# A helical minibinder on a biotin-requiring enzyme domain

The surface covered by the binder was built mostly from beta strands, which presented leucine, valine, isoleucine and aromatic side chains, with charged residues in the adjoining loops. It belonged to a biotin-requiring enzyme domain protein from Verrucomicrobiota, and the binder was a 77-residue chain of three helices.

Target sequence: MKYETTAGSDTYIIEVDDDGSVVIDGKSVDCDFQQQSTDPNLYSLLLDKQSYDLRITDQDEALNVLIEGDNIEVKVTDERSRRLAGIKKKLGQGDGDILLKAPMPGLIIDTLVKKGDQVQLDQPLVILESMKMHNEFKAPRNAVVKELRVKKGDKVQRNETMVILS

Starting binder: SLDFEEEFRRMRRRMEEARRAGDERSLRILQVLYGIGRAFRERAERGGEEARREAERFLNVMRAMTAYEERRARRRQ

Computed backbone of the complex, before any changes:
């Protein structure tokens, strides 16, 4: 199948065959996409000789993404859901405590903050090792550390709360 | 599933930004994801429940990778 897309005034032809091979403007690109059988939230990608292992979990109206040592929140909101979220924020219901939860089982490599610390947006808080990668968990906004529930060397389970921010 | 068109629009905007910035890596990654995403949507439109679920999972992969490539591009500068 051939697909056309544009970036500005430039046009690109992307061909995807039934076997999943990809050709961009006549040049073949190595790619592979697999969901792991042992954990359906885990994916392995090969995209143009770049390998990625990523974990994607749903959290309300967002995705929590672990990839290449980063934890990224990706908001997924249609127009209707965004309007409802805006109403809740105006009523002050959207500014409660933030629970930072482990998205998968792992080992706490380091804790970079302690109870009472004031933290800024994107400040690293905790380092979790899972699947032979360490992942930095960062503050999603300016906040104060209300609780630190983990310490270096702790093993955590999926959905275990590591840090509470207020 | 209906959100594929929105994500395709976001991906095209990111491709334009990557091209303007000379970021060939991000542009290539987004192009691959765009093509595979188009193929997944097409299969979901003519396939059954399993094809639709596979397409929805890949839509989330597209969202994740688009966000990651944007963050990576900022760090490159």
């Amino acid at each position: 199948m051939k697909y056309e897309t544009t970036a500005g005034s430039d046009t690109y032809i992307i061909e995807v065959d039934d076997d999943g091979s990809v050709v961009i403007d006549g040049k073949s690109v190595d790619c592979d996409f697999q969901q792991q059988s042992t954990d359906p939230n885990l994916y392995s990608l090969l995209l143009d000789k770049q390998s990625y292992d990523l974990r994607i979990t749903d959290q309300d109206e967002a995705l929590n993404v672990l990839i290449e040592g980063d934890n990224i929140e990706v908001k997924v909101t249609d127009e209707r859901s965004r309007r409802l979220a805006g109403i809740k924020k105006k009523l002050g219901q959207g500014d409660g405590d933030i629970l930072l939860k482990a998205p998968m089982p792992g080992l706490i490599i380091d804790t970079l903050v302690k109870k009472g610390d004031q933290v800024q947006l994107d400040q690293p808080l905790v380092i979790l090792e899972s699947m032979k990668m360490h992942n930095e968990f960062k503050a999603p906004r300016n906040a104060v550390v209300k609780e630190l529930r983990v310490k270096k060397g702790d093993k955590v389970q999926r959905n275990e709360t590591m840090v509470i921010l207020s | 599933s209906l959100d594929f068109e929105e994500e395709f629009r976001r991906m095209r905007r990111r491709m334009e930004e990557a091209r303007r910035a000379g970021d060939e890596r991000s542009l290539r990654i987004l192009q691959v994801l765009y093509g595979i995403g188009r193929a997944f949507r097409e299969r979901a439109e003519r396939g059954g429940e399993e094809a639709r679920r596979e397409a929805e999972r890949f839509l989330n992969v597209m969202r994740a990778m688009t966000a990651y490539e944007e963050r990576r591009a900022r760090r490159r500068q």

All structures and outcomes described here were computed, and none was checked by experiment. Each mutant carried two edits to the binder and was compared with the baseline, the best design up to that point.

## Helices 1 and 2 against the target

The binding verdict for Glu16 to Tyr with Gln31 to Tyr was a predicted worsening. Glu16, in helix 1, had rested on the target's Ala7 and Gly8, and Gln31, in helix 2, on its Tyr12 and Ile24. The mutant could not be placed on the target with confidence, so there were no new contacts to explain the loss. The starting design remained the baseline.

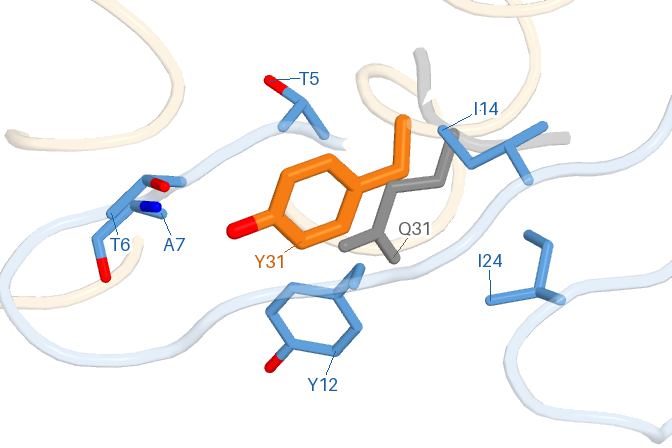
Gln31 to Tyr near target Tyr12, Ile14 and Ile24, with the old side chain in gray, the new one in orange and target residues in blue. Only one of the repeated predictions is pictured each time, with dashes for its possible hydrogen bonds; the text goes by what most predictions agree on, which may be fewer bonds.

Put simply, Glu6 to Tyr with Ile36 to Trp was predicted to make the binder stick far more tightly. In helix 1, Glu6 had only grazed the target's Thr77, whereas Tyr6 lay against its Arg82. In helix 2, Trp36 kept isoleucine's contacts with target Val22 and Cys31, extended to Asp32, Phe33 and Leu47, and hydrogen bonded to the backbone of Gly20. An indole offers a broad nonpolar face and a hydrogen bond donor, which plausibly suited this patch, although Tyr6 may have shared the credit. Both edits were carried forward.

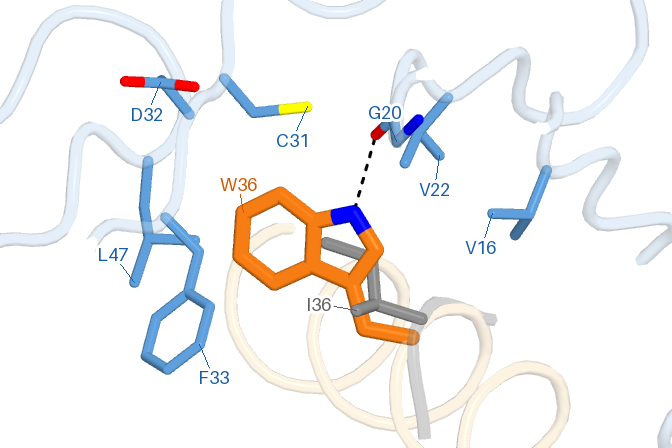
Ile36 to Trp among target Gly20, Val22, Cys31, Phe33 and Leu47.

Gln31 to Leu and Arg38 to Glu, both in helix 2, were modeled next and appeared to enhance binding. Leu31 touched the same target residues as the glutamine, Tyr12, Ile14 and Ile24, and Glu38 stayed against the target's Tyr3 despite its reversed charge. The contacts alone did not explain the gain, but leucine may have spared the cost of burying a polar amide among nonpolar groups. This mutant became the baseline.

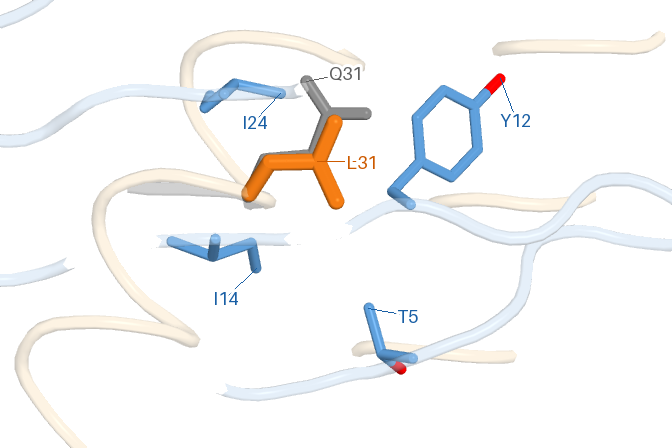
Gln31 to Leu beside target Tyr12, Ile14 and Ile24.

## The target's strands from Phe33 to Val65

For Tyr34 to Pro with Val61 to Ile, the computed verdict was much weaker binding. Tyr34 had covered the target's Thr5 and Ile14, while Pro34 met Tyr3 instead. In helix 3, Ile61 kept valine's contacts with target Phe33 and Tyr43 but lost Leu45. Proline lacks the backbone NH that a helix needs and may have distorted helix 2, where the binder's Leu27, Arg28 and Val32 also lost contacts. The extra bulk at position 61 could not be cleared of blame, and neither edit was kept.

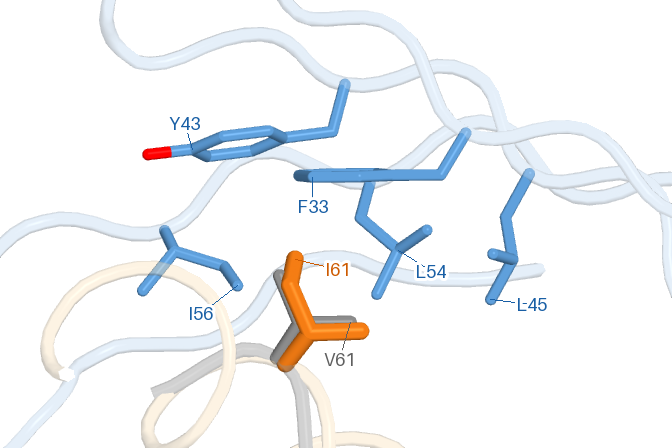
Val61 to Ile near target Phe33, Tyr43 and Leu45.

Arg63 to Lys with Ala64 to Arg, in helix 3, was expected to leave the binder clinging far less tightly. Arg63 had leaned on the target's Leu63 and Val76, but the lysine found no lasting partner. Ala64 had nestled against target Ile56 and Val65, and Arg64 exchanged these for Leu54. A long, charged side chain probably fitted poorly where a methyl group had sufficed. The baseline stood.

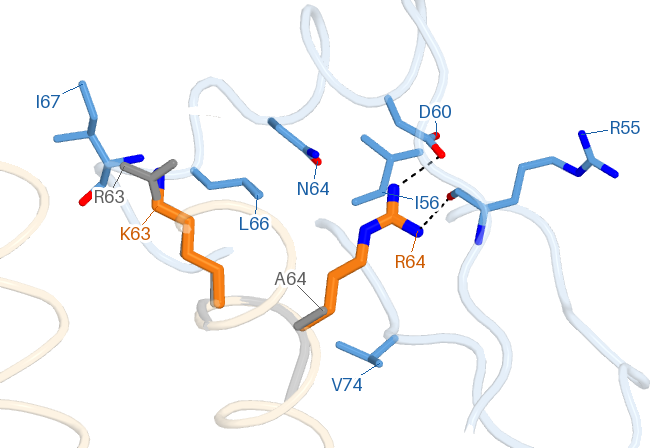
Ala64 to Arg and Arg63 to Lys near target Ile56, Ile67 and Val74, with the old binder laid onto the new pose.

When Glu16 to Tyr was modeled with Ile29 to Leu, binding appeared to improve. Tyr16 lay on the target's Ala7 and Gly8, as the glutamate had. In helix 2, Ile29 had reached only target Leu47, whereas Leu29 also engaged Leu45 and Tyr52. Leucine branches farther from the backbone, which may have let it fill this nonpolar patch better. Elsewhere, the binder's Tyr34 gained a hydrogen bond to target Thr5, while its Val32 and Leu33 let go of Leu47. Both edits entered the baseline, their separate shares unknown.

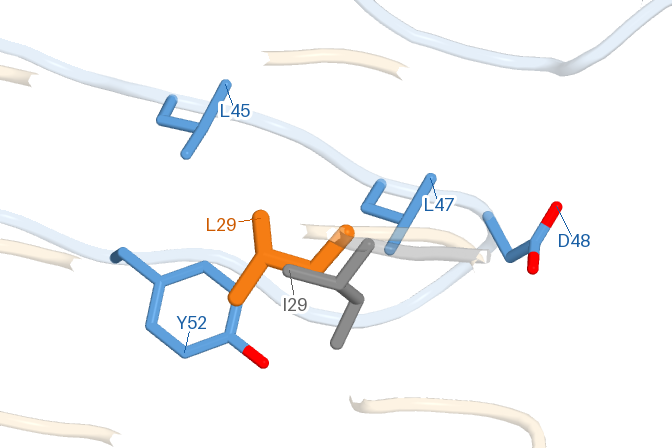
Ile29 to Leu beside target Leu45, Leu47 and Tyr52.

The predicted verdict on Leu2 to Met with Tyr16 to Leu, both in helix 1, was that binding held steady. Leu2 had made no persistent contact, and Met2 only brushed the target's Glu79. Leu16 covered target Ala7 and Gly8 as tyrosine had, suggesting that this spot did not require a ring. The hydrogen bond from binder Tyr34 to target Thr5 disappeared at no evident cost. The baseline was unchanged.

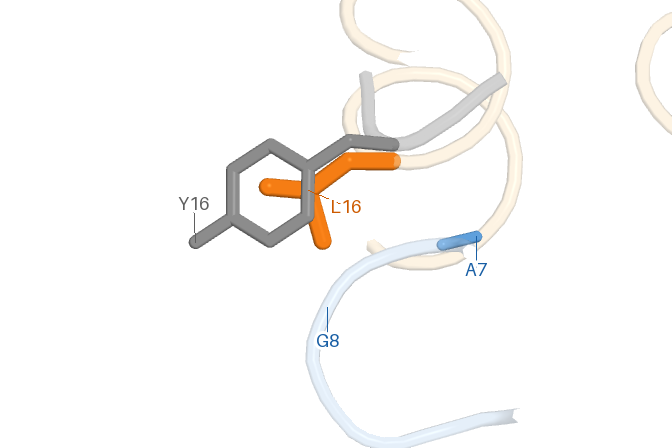
Tyr16 to Leu over target Ala7 and Gly8.

In plain terms, Leu29 to Ala with Ala64 to Pro was predicted to loosen the binder's hold greatly. No reliable bound arrangement emerged, so only the old contacts offered clues. Alanine was presumably too short to span the target's Leu45, Leu47 and Tyr52, and proline could have bent helix 3 where it met target Ile56 and Val65. Either might have sufficed, and both were discarded.

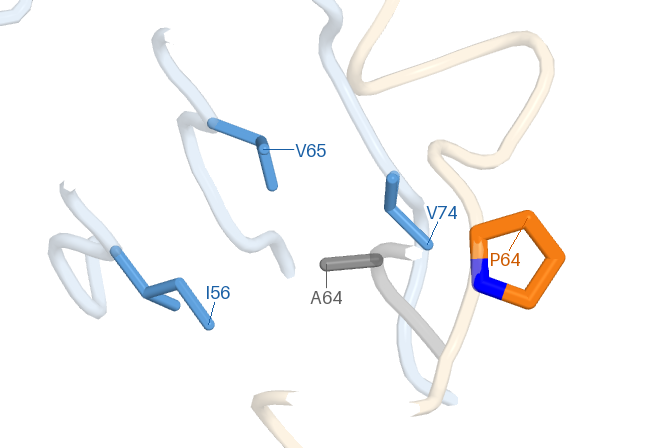
Ala64 to Pro near target Ile56, Val65 and Val74, with the mutant laid onto the earlier design's pose.

## Helix 3 and the target's Asp48 loop

Phe58 to Tyr with Arg71 to Met, in helix 3, appeared to leave modeled binding about the same. Tyr58 preserved the ring contact with the target's Phe33. Met71 stayed on target Ile72 and added Asp70, but gave up arginine's salt bridge to Asp122. The binder's Arg74 took over that bridge, which may have masked any cost. Neither edit was adopted.

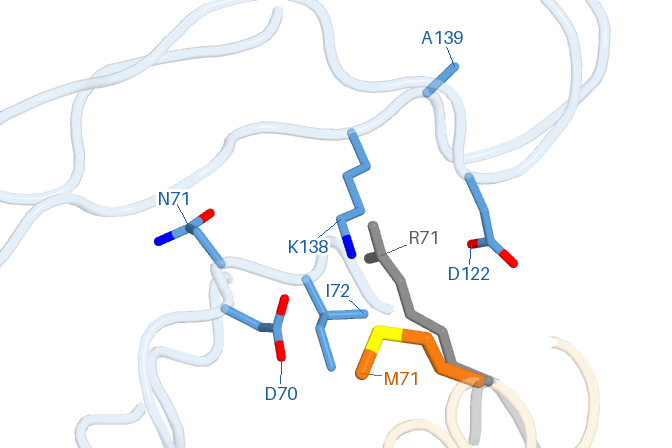
Arg71 to Met near target Asp70, Ile72 and Asp122.

For Arg28 to Lys with Glu42 to Phe, in helix 2, the verdict was little change in predicted binding. Lys28 retained the salt bridge to the target's Asp48 and the contact with Val29, and added Leu47, so either positive residue seemed to serve. Phe42 traded a hydrogen bond and contact with target Tyr3 for a contact with Met1. The baseline stayed as it was.

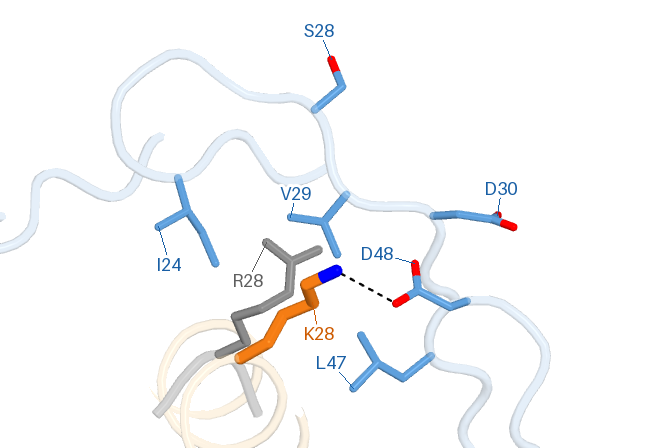
Arg28 to Lys beside target Val29, Leu47 and Asp48.

Arg28 to Pro with Tyr68 to Met was predicted to make the binder stick far less tightly. Pro28 lost the target's Asp48 and Val29 and scarcely reached Ile24. In helix 3, Tyr68 had spread across target Tyr52, Ile67, Glu68 and Ile72, of which Met68 kept only Tyr52. The binder also moved on the target, its Leu29 and Trp36 parting from Leu45. The lost charge, the proline in a helix and the missing ring were all plausible causes, and the mutant was set aside.

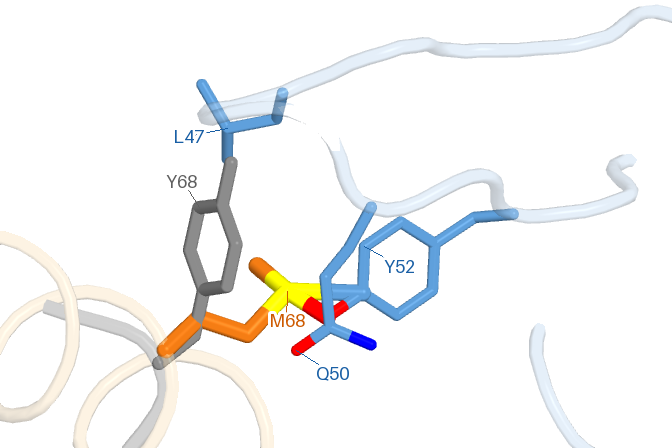
Tyr68 to Met near target Leu47, Gln50 and Tyr52, with the old binder laid onto the new pose.

Modeled together, Met65 to Tyr and Tyr68 to Glu appeared to impair binding severely. Met65 had fitted against the target's Tyr52, Leu54 and Ile67, but Tyr65 held no stable contact, and the binder's new Glu68 kept only Ile72. The binder settled differently, with its Arg57 and Val61 losing contacts farther up helix 3. This largely nonpolar patch may have had no room for a rigid ring at 65 and little to offer a carboxylate at 68. Neither edit was retained.

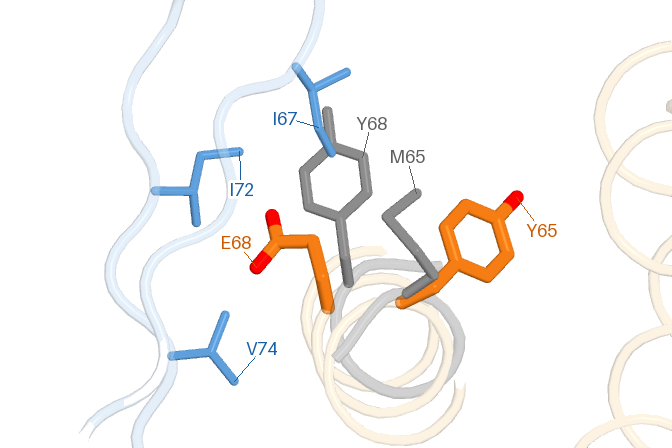
Tyr68 to Glu and Met65 to Tyr near target Ile67, Ile72 and Val74, with the old binder laid onto the new pose.

## The binder's N-terminus and the target's Leu47

Leu2 to Met with Arg74 to His drew a computed verdict of steady binding. Met2, replacing a leucine with no regular partner, skimmed the target's Arg82. Near the end of helix 3, His74 abandoned arginine's contact with target Leu121, which suggested that this contact contributed little. The baseline was kept.

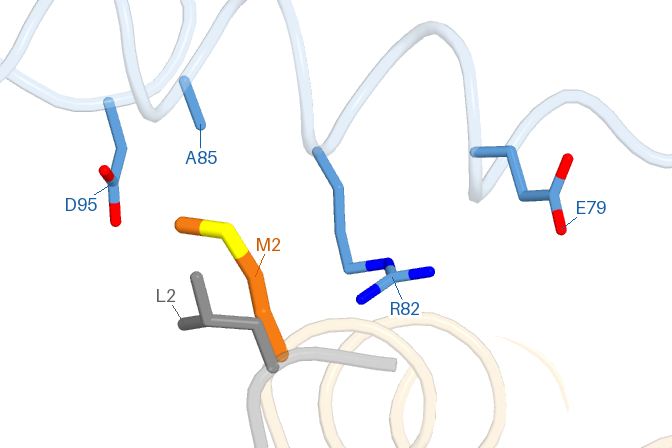
Leu2 to Met near target Glu79 and Arg82.

Put simply, Arg19 to Asn with Arg25 to Trp was expected to leave the binder sticking much as before. In helix 1, Asn19 replaced a salt bridge to the target's Asp10 with a hydrogen bond. In helix 2, Arg25 had been only loosely in touch with the target, whereas Trp25 lay on its Leu47 and Tyr52 and hydrogen bonded to the latter. The binder's Met65 lost Tyr52, however, so gains and losses may have cancelled. The edits were not carried forward.

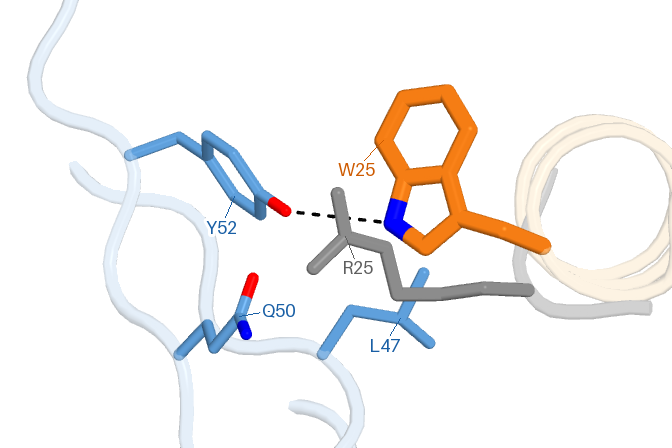
Arg25 to Trp beside target Leu47, Gln50 and Tyr52.

The model of Leu29 to Val with Phe58 to Ser pointed to a large loss of binding. Val29 held the target's Leu47 but fell short of Leu45 and Tyr52, and Ser58 hardly met the target's Phe33, against which the phenylalanine had rested. Both edits shortened a nonpolar contact and probably left gaps, in keeping with the earlier behavior of alanine at 29 and tyrosine at 58. The baseline stood.

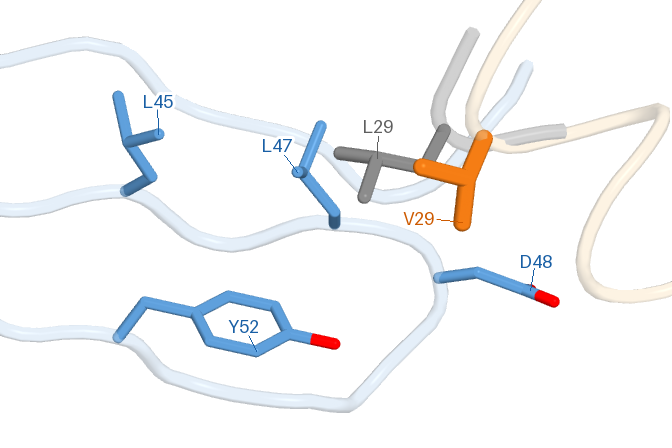
Leu29 to Val near target Leu45, Leu47 and Tyr52.

For Leu2 to Arg with Glu69 to Asp, the predicted verdict was no real change. Arg2 formed a salt bridge with the target's Glu79, while Asp69, in helix 3, lost glutamate's faint contact with target Tyr52. Salt bridges exposed to water often yield little, and the binder's Asp3 also came close to the like-charged target Asp78. Neither edit was taken up.

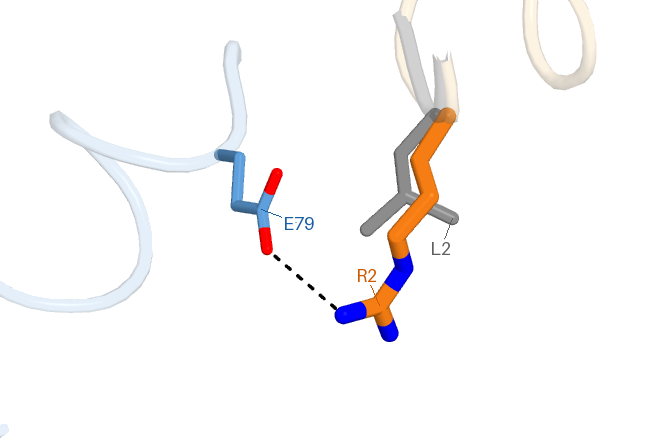
Leu2 to Arg beside target Glu79.

## The middle of helix 2

Tyr16 to Gln with Trp36 to Lys was predicted to weaken the binder's grip sharply. Gln16 still lay on the target's Ala7 and Gly8. Lys36 preserved the hydrogen bond to the backbone of target Gly20 and the contact with Val22, but surrendered Cys31, Asp32, Phe33 and Leu45. Since position 16 had accepted varied side chains, the lost indole surface was the likelier cause, and the hydrogen bond apparently could not compensate. Both edits were dropped.

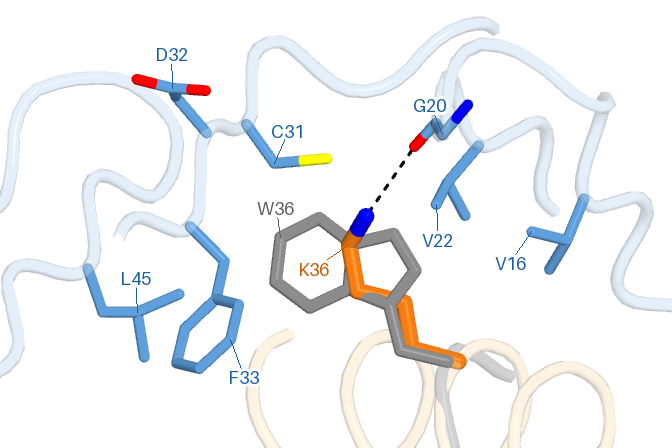
Trp36 to Lys among target Gly20, Val22, Cys31, Phe33 and Leu45.

Leu31 to Tyr, modeled with Arg57 to Glu, appeared to impair binding greatly. Tyr31 kept the target's Tyr12, Ile14 and Ile24 and even added a hydrogen bond to Asp25, but the binder's Met15 and Leu27 lost their contacts with target Ala7 and Tyr12. In helix 3, Glu57 forfeited arginine's hydrogen bond to target Gln35. Both mutants bearing Tyr31 fared poorly, hinting that the ring crowded this site, though it was never tested alone. The baseline was unchanged.

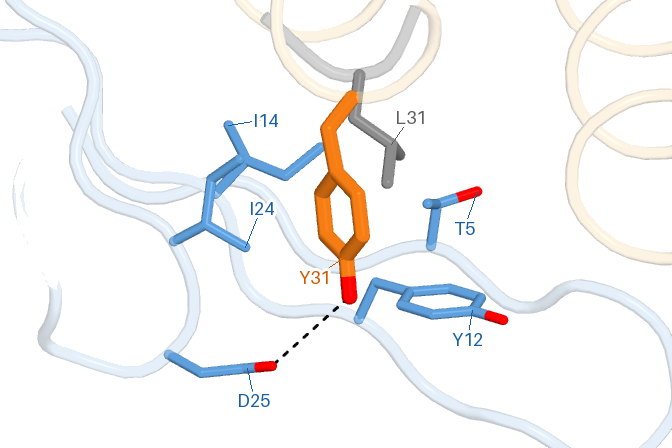
Leu31 to Tyr near target Tyr12, Ile14, Ile24 and Asp25.

## What the target wanted

The best design carried Glu6 to Tyr, Glu16 to Tyr, Ile29 to Leu, Gln31 to Leu, Ile36 to Trp and Arg38 to Glu. It was predicted to bind far better than the starting design, with a confidently modeled interface.

Final binder: SLDFEYEFRRMRRRMYEARRAGDERSLRLLLVLYGWGEAFRERAERGGEEARREAERFLNVMRAMTAYEERRARRRQ

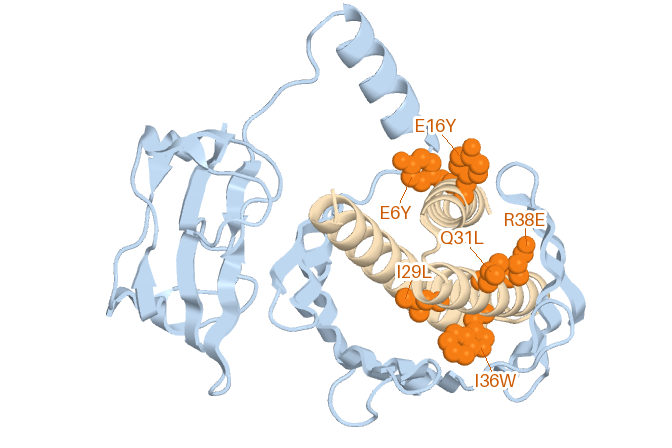
The final complex, with the target in pale blue, the binder in pale orange and the side chains that differ from the start as orange spheres.

Because the edits came in pairs, the preferences of single positions remained inferences. The predictions favored well-fitted nonpolar side chains along helices 2 and 3. On helix 2, these were leucine at 29 for the target's Leu45, Leu47 and Tyr52, leucine at 31 for its Tyr12, Ile14 and Ile24, and tryptophan at 36 for the patch around its Val22, Cys31 and Phe33. On helix 3, they were an aromatic ring at 58 for target Phe33, valine at 61, a small residue at 64, flexible methionine at 65, and tyrosine at 68 across target Tyr52, Ile67 and Ile72.

Around this core, the predictions were compatible with either arginine or lysine at 28, opposite target Asp48, and tolerated substitutions at binder positions 2, 16, 19, 25, 42, 69, 71 and 74. They disfavored mutants that put proline in the contacting helices, shortened the side chain at 29 or 58, added bulk at 64 or 65, placed tyrosine at 31, or introduced charge at 36, 64 or 68. A new hydrogen bond or salt bridge was no guarantee of a predicted gain, and the better designs were those that covered the target's nonpolar strands without crowding them.